The binder covered a broad surface of a bacterial adenine phosphoribosyltransferase, made up of a loop and strand near the N-terminus, several loops from the middle of the chain, and the C-terminal tail. It was a 79-residue minibinder, and its second helix supplied most of the contacts. Nothing was tested at the bench, so all structures and effects on binding are computed predictions.

Target sequence: MKKLEEYVRSIPDFPEEGIIFRDVTSVLQDADGLHLAIDTMQDLVKDLDVDVIAGPESRGFIFGTPIAYNMHKPFVLIRKKGKLPCETVSIDYALEYGTATIEMHKDSIKPGQRVLIVDDLIATGGTTKAMIDLVESLGGKVVGIVVLMELAGLEGRKKIEGYRLDSAIVYPGN

Starting binder: GSGKYTKEEEEKMADFLLSLIREYSKRKGVFVEPFKFGVNPERLSNVFIYAYYQYGLTFEELREIAKKYKKWVEENFEN

The two are predicted to dock like this:
Amino acid sequence: MKKLEEYVRSIPDFPEEGIIFRDVTSVLQDADGLHLAIDTMQDLVKDLDVDVIAGPESRGFIFGTPIAYNMHKPFVLIRKKGKLPCETVSIDYALEYGTATIEMHKDSIKPGQRVLIVDDLIATGGTTKAMIDLVESLGGKVVGIVVLMELAGLEGRKKIEGYRLDSAIVYPGN
Amino acid sequence: GSGKYTKEEEEKMADFLLSLIREYSKRKGVFVEPFKFGVNPERLSNVFIYAYYQYGLTFEELREIAKKYKKWVEENFEN
Repeated sequence: MKKLEEYVRSIPDFPEEGIIFRDVTSVLQDADGLHLAIDTMQDLVKDLDVDVIAGPESRGFIFGTPIAYNMHKPFVLIRKKGKLPCETVSIDYALEYGTATIEMHKDSIKPGQRVLIVDDLIATGGTTKAMIDLVESLGGKVVGIVVLMELAGLEGRKKIEGYRLDSAIVYPGN
Repeated sequence: GSGKYTKEEEEKMADFLLSLIREYSKRKGVFVEPFKFGVNPERLSNVFIYAYYQYGLTFEELREIAKKYKKWVEENFEN
């Protein structure tokens, strides 16, 4: 049986000689690869008691929705500010000369609910930390984060120290 | 690798590459917070993957960045 990493297309010498670019989207284009990705991510977190699954636009939706469907749990959208209808809550996070804002529906998570965050990628952890803060602003308890790919050389785990992160594929970058 | 350049030289290389990524991202209205990274090929792979997926840089933009970065490194540290 092929390992999950074998479904990730590698583009050698891109963008320059000596660099290998990883194209995670090739996982989606192979039915066995897509199935294995979802099953692997679910298996990594099967020991968690989860009430709600949340994921960010756009690629987090791709992985979060099938997982929520299979686990028979609600899926909550995290989007850029202004993209959701109805009442929302927002979190700003700092940029060099401004802020970026993500939001979710005010009624999506009730206090005390256990939330699993699902995304395609963790790199520096900045977006992940913002999503944790947003969930916690509604009184949710983030019980875990699961991602398809971790770019470990960018040390995102330090940004979210104290939270459980499971990664289906780890690129160490050492 | 780490044996070819001092830590200070590698930090300058990372700072320059980050400045290029920020310049190209700014053109798209996407802002990049500062972050630290190593300059060996495997860590640079992570940086370019991140730039593509998180900041929405195109393959053409990544090629331009890499070319400018490589030229700058050669001009400042290898000759």

The binder's second helix lay along target residues Ile19 to Val24 and reached Ala123, Leu151 and Leu154. Its third helix met target Phe14, Pro15 and Glu16, while its first helix and the following loop approached target Leu95 to Tyr97. Each step was compared with the parent sequence, the best design up to that point.

## Step 1: positions 40 and 49

Asn40Asp and Ile49Arg together were predicted to weaken binding. The binder's loop residue Asn40 had only grazed the target's tail, whereas Ile49, in the second helix, had rested against target Phe21, Arg22 and Leu151. The variant could not be placed reliably. A positive charge beside target Arg22 may have been unfavorable, but the mutations were not separated, and both were dropped.

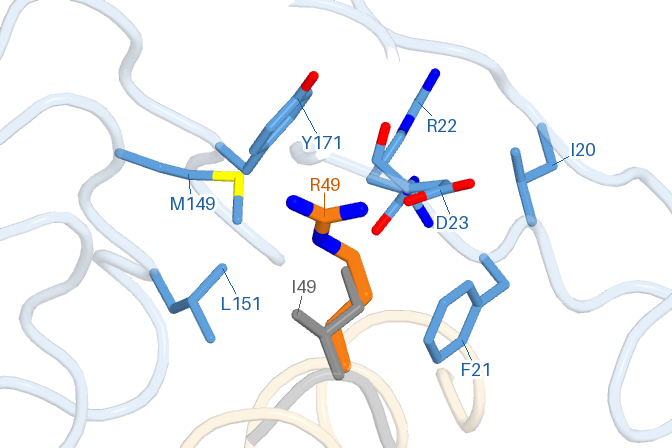
Ile49Arg overlaid on the parent's pose near target Phe21, Arg22 and Leu151, with the old side chain gray, the new one orange and target residues blue. The close-ups each come from a single predicted structure, whose polar contacts are dashed; the discussion ignores those that don't recur across predictions.

## Step 2: position 32

Val32Lys was predicted to leave binding about the same. This binder loop residue went from brushing target Glu96 to brushing Tyr93, Leu95, Glu96 and Thr127, and binder Gln54 gained contact with target Leu121. The lysine formed no salt bridge, and the parent sequence was retained.

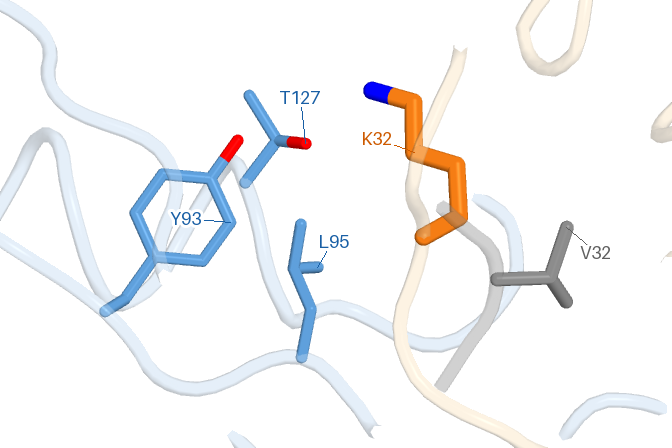
Val32Lys with target Tyr93, Leu95 and Thr127.

## Step 3: position 33

With Glu33Met, the design ranked level with the parent sequence. The binder's glutamate had only skimmed target Ala94, Gly126 and Lys159, while methionine settled against Ala94 and Leu95. Extra nonpolar contact from this loop apparently counted for little, and it was not kept.

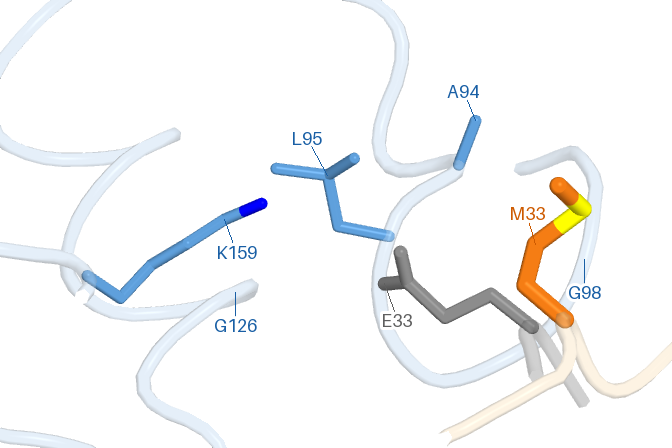
Glu33Met with target Ala94, Leu95, Gly126 and Lys159.

## Step 4: position 31

Phe31Trp was predicted to be harmless, though no help. In the same binder loop, the larger ring kept contact with target Leu95 and exchanged Tyr97 for Ala100. That looked like an even trade, and phenylalanine stayed.

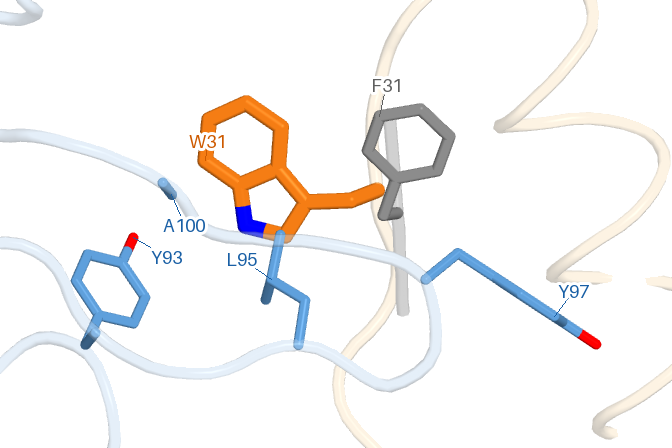
Phe31Trp with target Leu95, Tyr97 and Ala100.

## Step 5: positions 32 and 42

The pair Val32Arg and Glu42His ranked lower and was discarded. Binder Val32 had made little contact, and Glu42, in the second helix, had lain against target Gly173. No dependable pose emerged. The earlier tolerance of lysine at 32 casts some suspicion on the histidine, without proving it responsible.

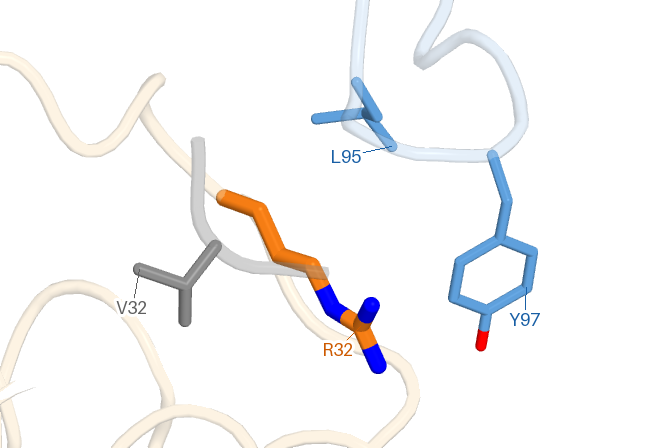
Val32Arg overlaid on the parent's pose near target Leu95 and Tyr97.

## Step 6: position 62

Leu62Ala was predicted to impair binding severely and was set aside. From the binder's third helix, Leu62 had covered target Phe14 and Pro15. The alanine variant had no well-defined pose, probably because a methyl group could not fill the space against those rings.

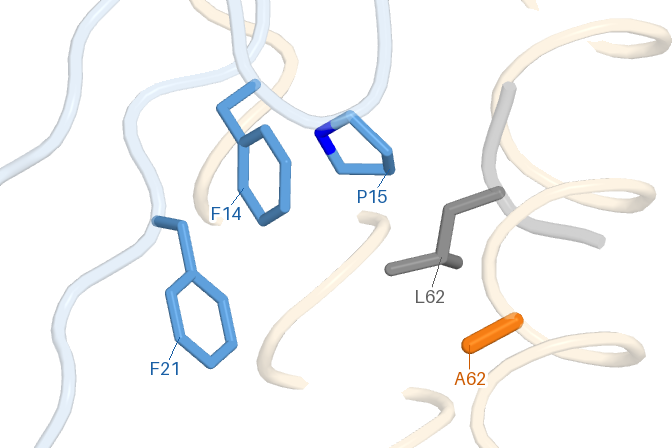
Leu62Ala with target Phe14, Pro15 and Phe21.

## Step 7: position 63

Arg63Tyr ranked far lower, leaving the parent sequence in place. Binder Arg63, also in the third helix, had leaned on target Phe14, and with tyrosine the complex could not be modelled with confidence. A rigid ring may have fitted poorly where a flexible chain could adapt.

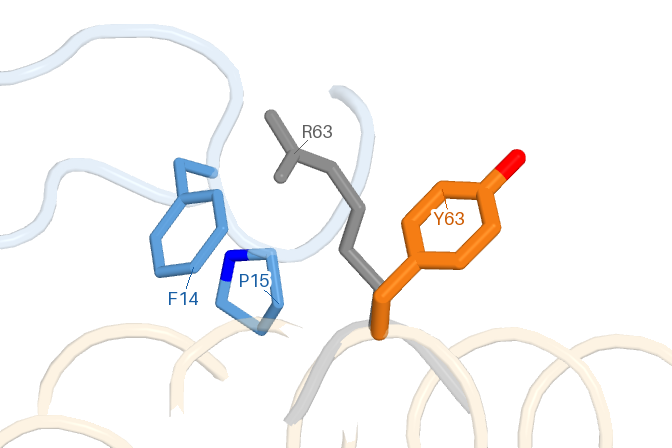
Arg63Tyr overlaid on the parent's pose near target Phe14 and Pro15.

## Step 8: position 49

Ile49Glu was predicted to strengthen binding. Glutamate preserved the contacts with target Phe21, Arg22 and Leu151, and added a salt bridge to Arg22 and a hydrogen bond to its backbone. Binder Asn46 and Tyr53 gained hydrogen bonds to the backbones of target Gly153 and Arg22, respectively, and Tyr53 reached target Leu121. The site seemed to suit a side chain with a nonpolar stem and a polar tip. This became the parent sequence.

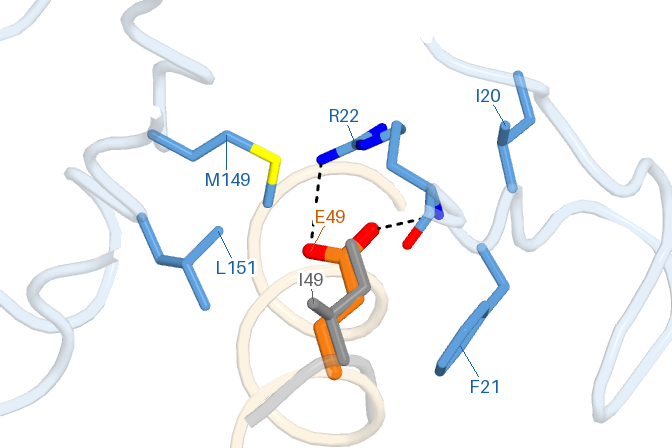
Ile49Glu with target Phe21, Arg22 and Leu151.

## Step 9: positions 43 and 49

Combining Arg43Gln with Glu49Thr made no clear difference to predicted binding, so neither was adopted. In the binder's second helix, Gln43 gave up target Gly173 but hydrogen-bonded to the backbone of Gly153. Thr49 lost the salt bridge and the Phe21 contact, yet retained the bond to the target's Arg22 backbone. Binder Asn46 and Tyr53 lost their new hydrogen bonds, although Tyr53 found one to target Asp23. Either the salt bridge was dispensable or other contacts compensated.

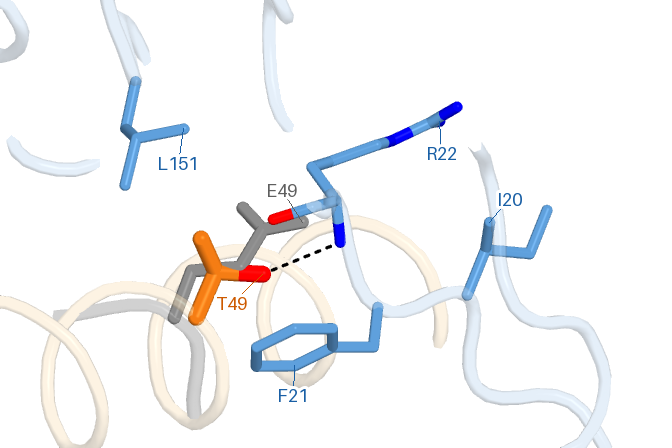
Glu49Thr with target Phe21, Arg22 and Leu151.

## Step 10: position 50

Tyr50Leu was predicted to improve binding and was carried forward. In the binder's second helix, tyrosine had touched target Ala123, Thr124 and Leu154 and hydrogen-bonded to Thr124. Leucine kept only Ala123 and Leu154, and binder Glu33 also lost a hydrogen bond to target Thr124. The lost contacts do not account for the gain, but a compact aliphatic group may have fitted this nonpolar spot more comfortably.

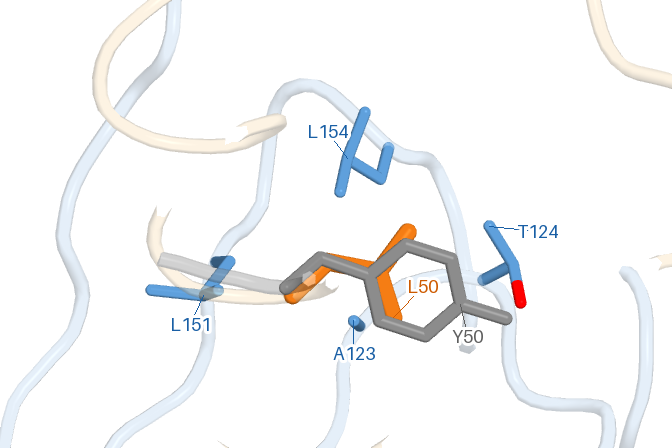
Tyr50Leu with target Ala123, Thr124 and Leu154.

## Step 11: positions 32 and 44

Val32Ser with Leu44Ile was predicted to diminish binding sharply, and the pair was rejected. Binder Ser32 gained a backbone hydrogen bond with target Glu96, Ile44 touched target Ile19 as leucine had, and binder Glu33 bonded to target Thr124 and Gly126. These contacts leave the drop unexplained. Beta-branched isoleucine may have suited the second helix less well, but it was never tried alone.

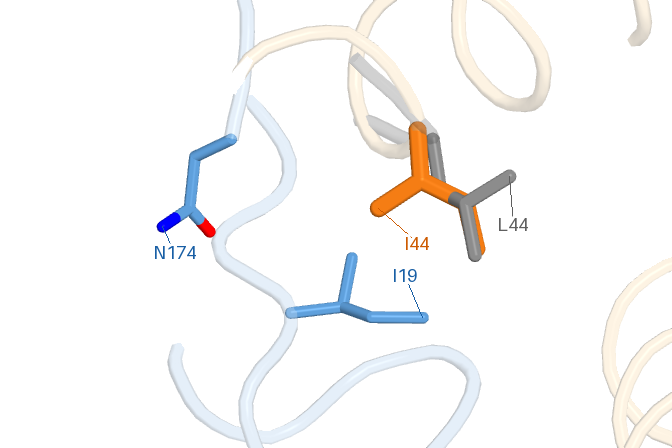
Leu44Ile with target Ile19 and Asn174.

## Step 12: positions 46 and 53

Asn46Lys and Tyr53Val, made together in the binder's second helix, ranked far lower and were abandoned. Asn46 had sat against target Leu151 and Leu154 and bonded to the Gly153 backbone. Tyr53 had nestled among target Phe21, Val24, Arg59, Leu121 and Met149, hydrogen-bonding to the backbones of Arg22 and Val24. The variant had no trustworthy pose. Removing that ring or putting a charge beside the leucines could each have been costly.

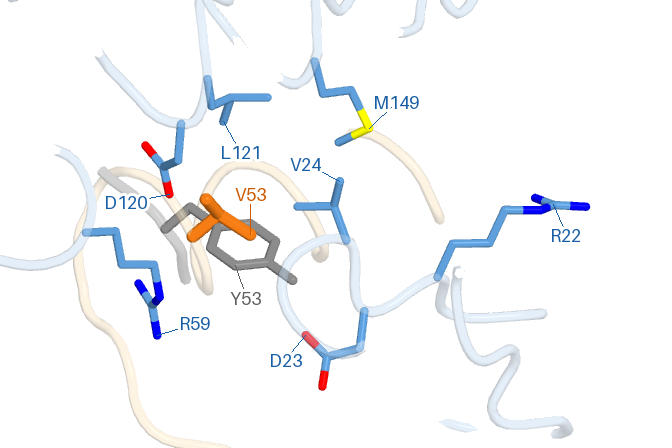
Tyr53Val with target Arg22, Val24, Arg59, Leu121 and Met149.

## Step 13: position 40

For Asn40Thr, predicted binding was essentially unchanged. The binder's asparagine had just brushed target Gly173, and threonine made no lasting contact, so this loop position seemed to contribute little here. Asparagine was retained.

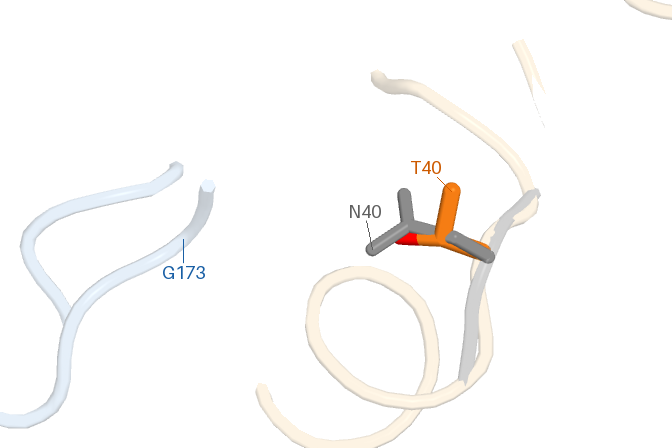
Asn40Thr with target Gly173.

## Step 14: position 59

Phe59Leu was predicted to be harmful and was not kept. The phenylalanine in the binder's third helix had spanned target Ile11, Phe14 and Phe21, but leucine reached only Phe14. Binder Lys70 gained contact with target Glu16, which apparently could not offset a less well filled hydrophobic cluster.

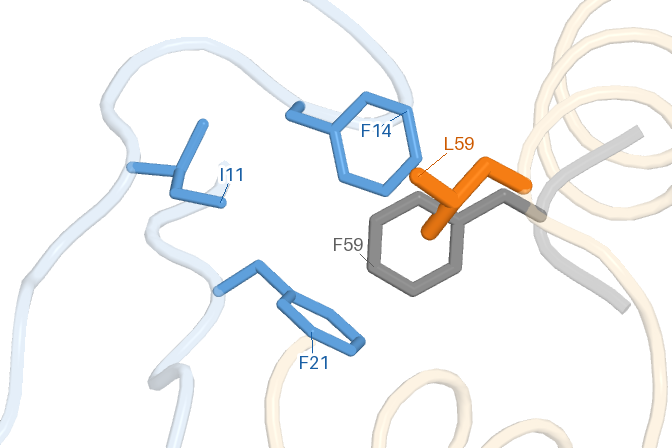
Phe59Leu with target Ile11, Phe14 and Phe21.

## Step 15: position 31

Phe31Glu ranked alongside the parent sequence without replacing it. By then the binder's ring lay against target Gly98, and glutamate merely skirted Tyr97, Gly98 and Thr99. Binder Arg43 gained a backbone hydrogen bond with target Gly173. With both tryptophan and glutamate tolerated, position 31 appeared undemanding.

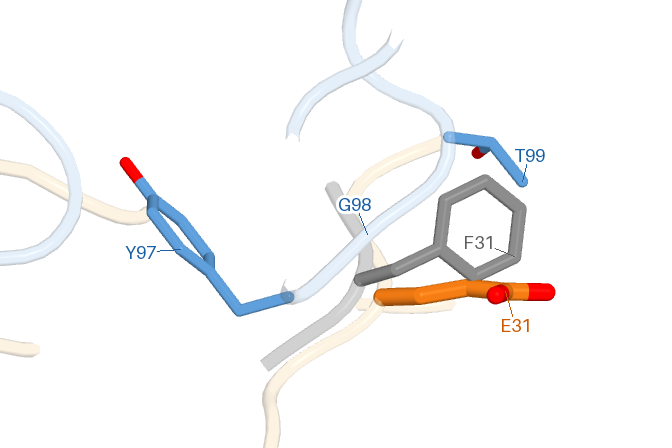
Phe31Glu with target Tyr97, Gly98 and Thr99.

## Step 16: positions 55 and 63

Tyr55Leu plus Arg63Asn was predicted to weaken binding, and neither was retained. Position 55, in the binder's second helix, had no persistent target contact with either residue. Asn63 only grazed target Phe14 and Pro15, where arginine had lain against Phe14. Losing that long side chain is a plausible cause, though an effect of Leu55 on the binder's fold cannot be excluded.

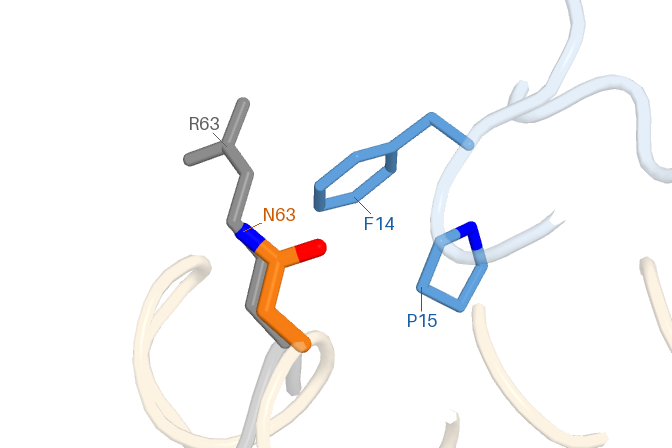
Arg63Asn with target Phe14 and Pro15.

## Step 17: positions 59 and 62

Introducing Phe59Trp and Leu62Tyr was predicted to impair binding greatly, so the parent sequence stood. The original binder residues had together covered target Ile11, Phe14, Pro15 and Phe21. The variant yielded no reliable pose. Enlarging both probably overcrowded the cluster, although either might have been responsible.

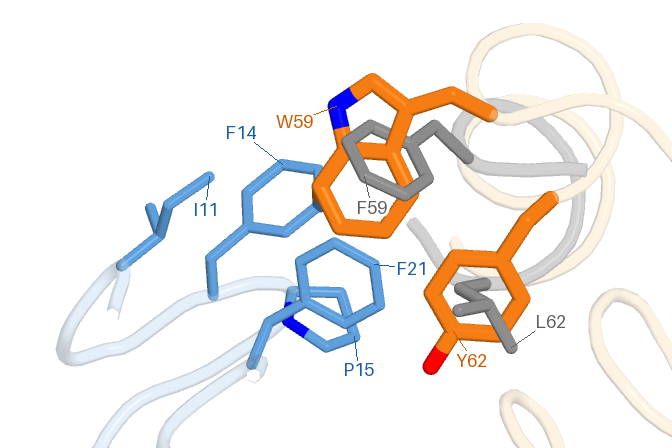
Phe59Trp and Leu62Tyr with target Ile11, Phe14, Pro15 and Phe21.

## Step 18: positions 43 and 46

Arg43Glu together with Asn46Gln was predicted to boost binding, and both were kept. Binder Arg43 had touched target Gly153 and bonded to the Gly173 backbone, whereas glutamate made only glancing contact. Gln46 retained target Leu151, Leu154 and the Gly153 hydrogen bond, and added bonds to the backbones of Tyr171 and Pro172. Binder Asn40 also hydrogen-bonded to target Asn174, and binder Glu42 formed a salt bridge with target Arg22. Glutamine's longer reach is an attractive explanation, but its effect was not isolated.

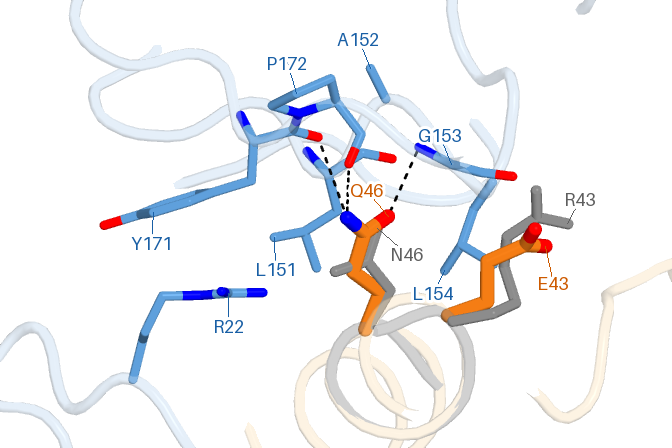
Asn46Gln and Arg43Glu with target Arg22, Leu151, Gly153, Leu154, Tyr171 and Pro172.

## The resulting design

The best design carried Arg43Glu, Asn46Gln, Ile49Glu and Tyr50Leu, all in the second helix. It ranked far higher than the starting binder, and its interface was predicted with confidence.

Final binder: GSGKYTKEEEEKMADFLLSLIREYSKRKGVFVEPFKFGVNPEELSQVFELAYYQYGLTFEELREIAKKYKKWVEENFEN

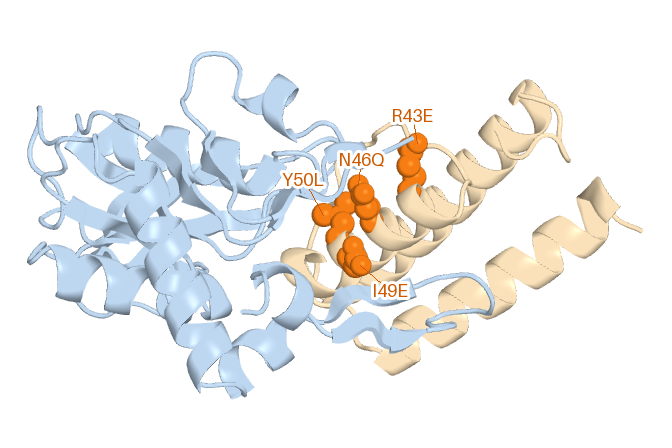
The final complex, with the target pale blue, the binder pale orange and the side chains that differ from the start as orange spheres.

## What this target wants

The predictions favored a closely fitted cover for target Ile11, Phe14, Pro15 and Phe21, supplied by binder Phe59, Leu62 and Arg63. Shrinking 59 or 62, enlarging both, or replacing Arg63 with tyrosine all ranked lower.

Along the second helix, they favored polar groups able to reach the target's backbone: glutamate at 49, beside target Arg22, and glutamine at 46, paired with glutamate at 43, near the target's tail. Binder Tyr53 combined such bonds with extensive packing, while leucine at 50 suited target Ala123 and Leu154. Arginine at 49, lysine at 46, valine at 53 and isoleucine at 44 are best avoided, although each was tried only alongside another mutation.

Single mutations at binder loop positions 31, 32, 33 and 40 made little difference. The predictions favored refining the second helix while preserving the fit of the third.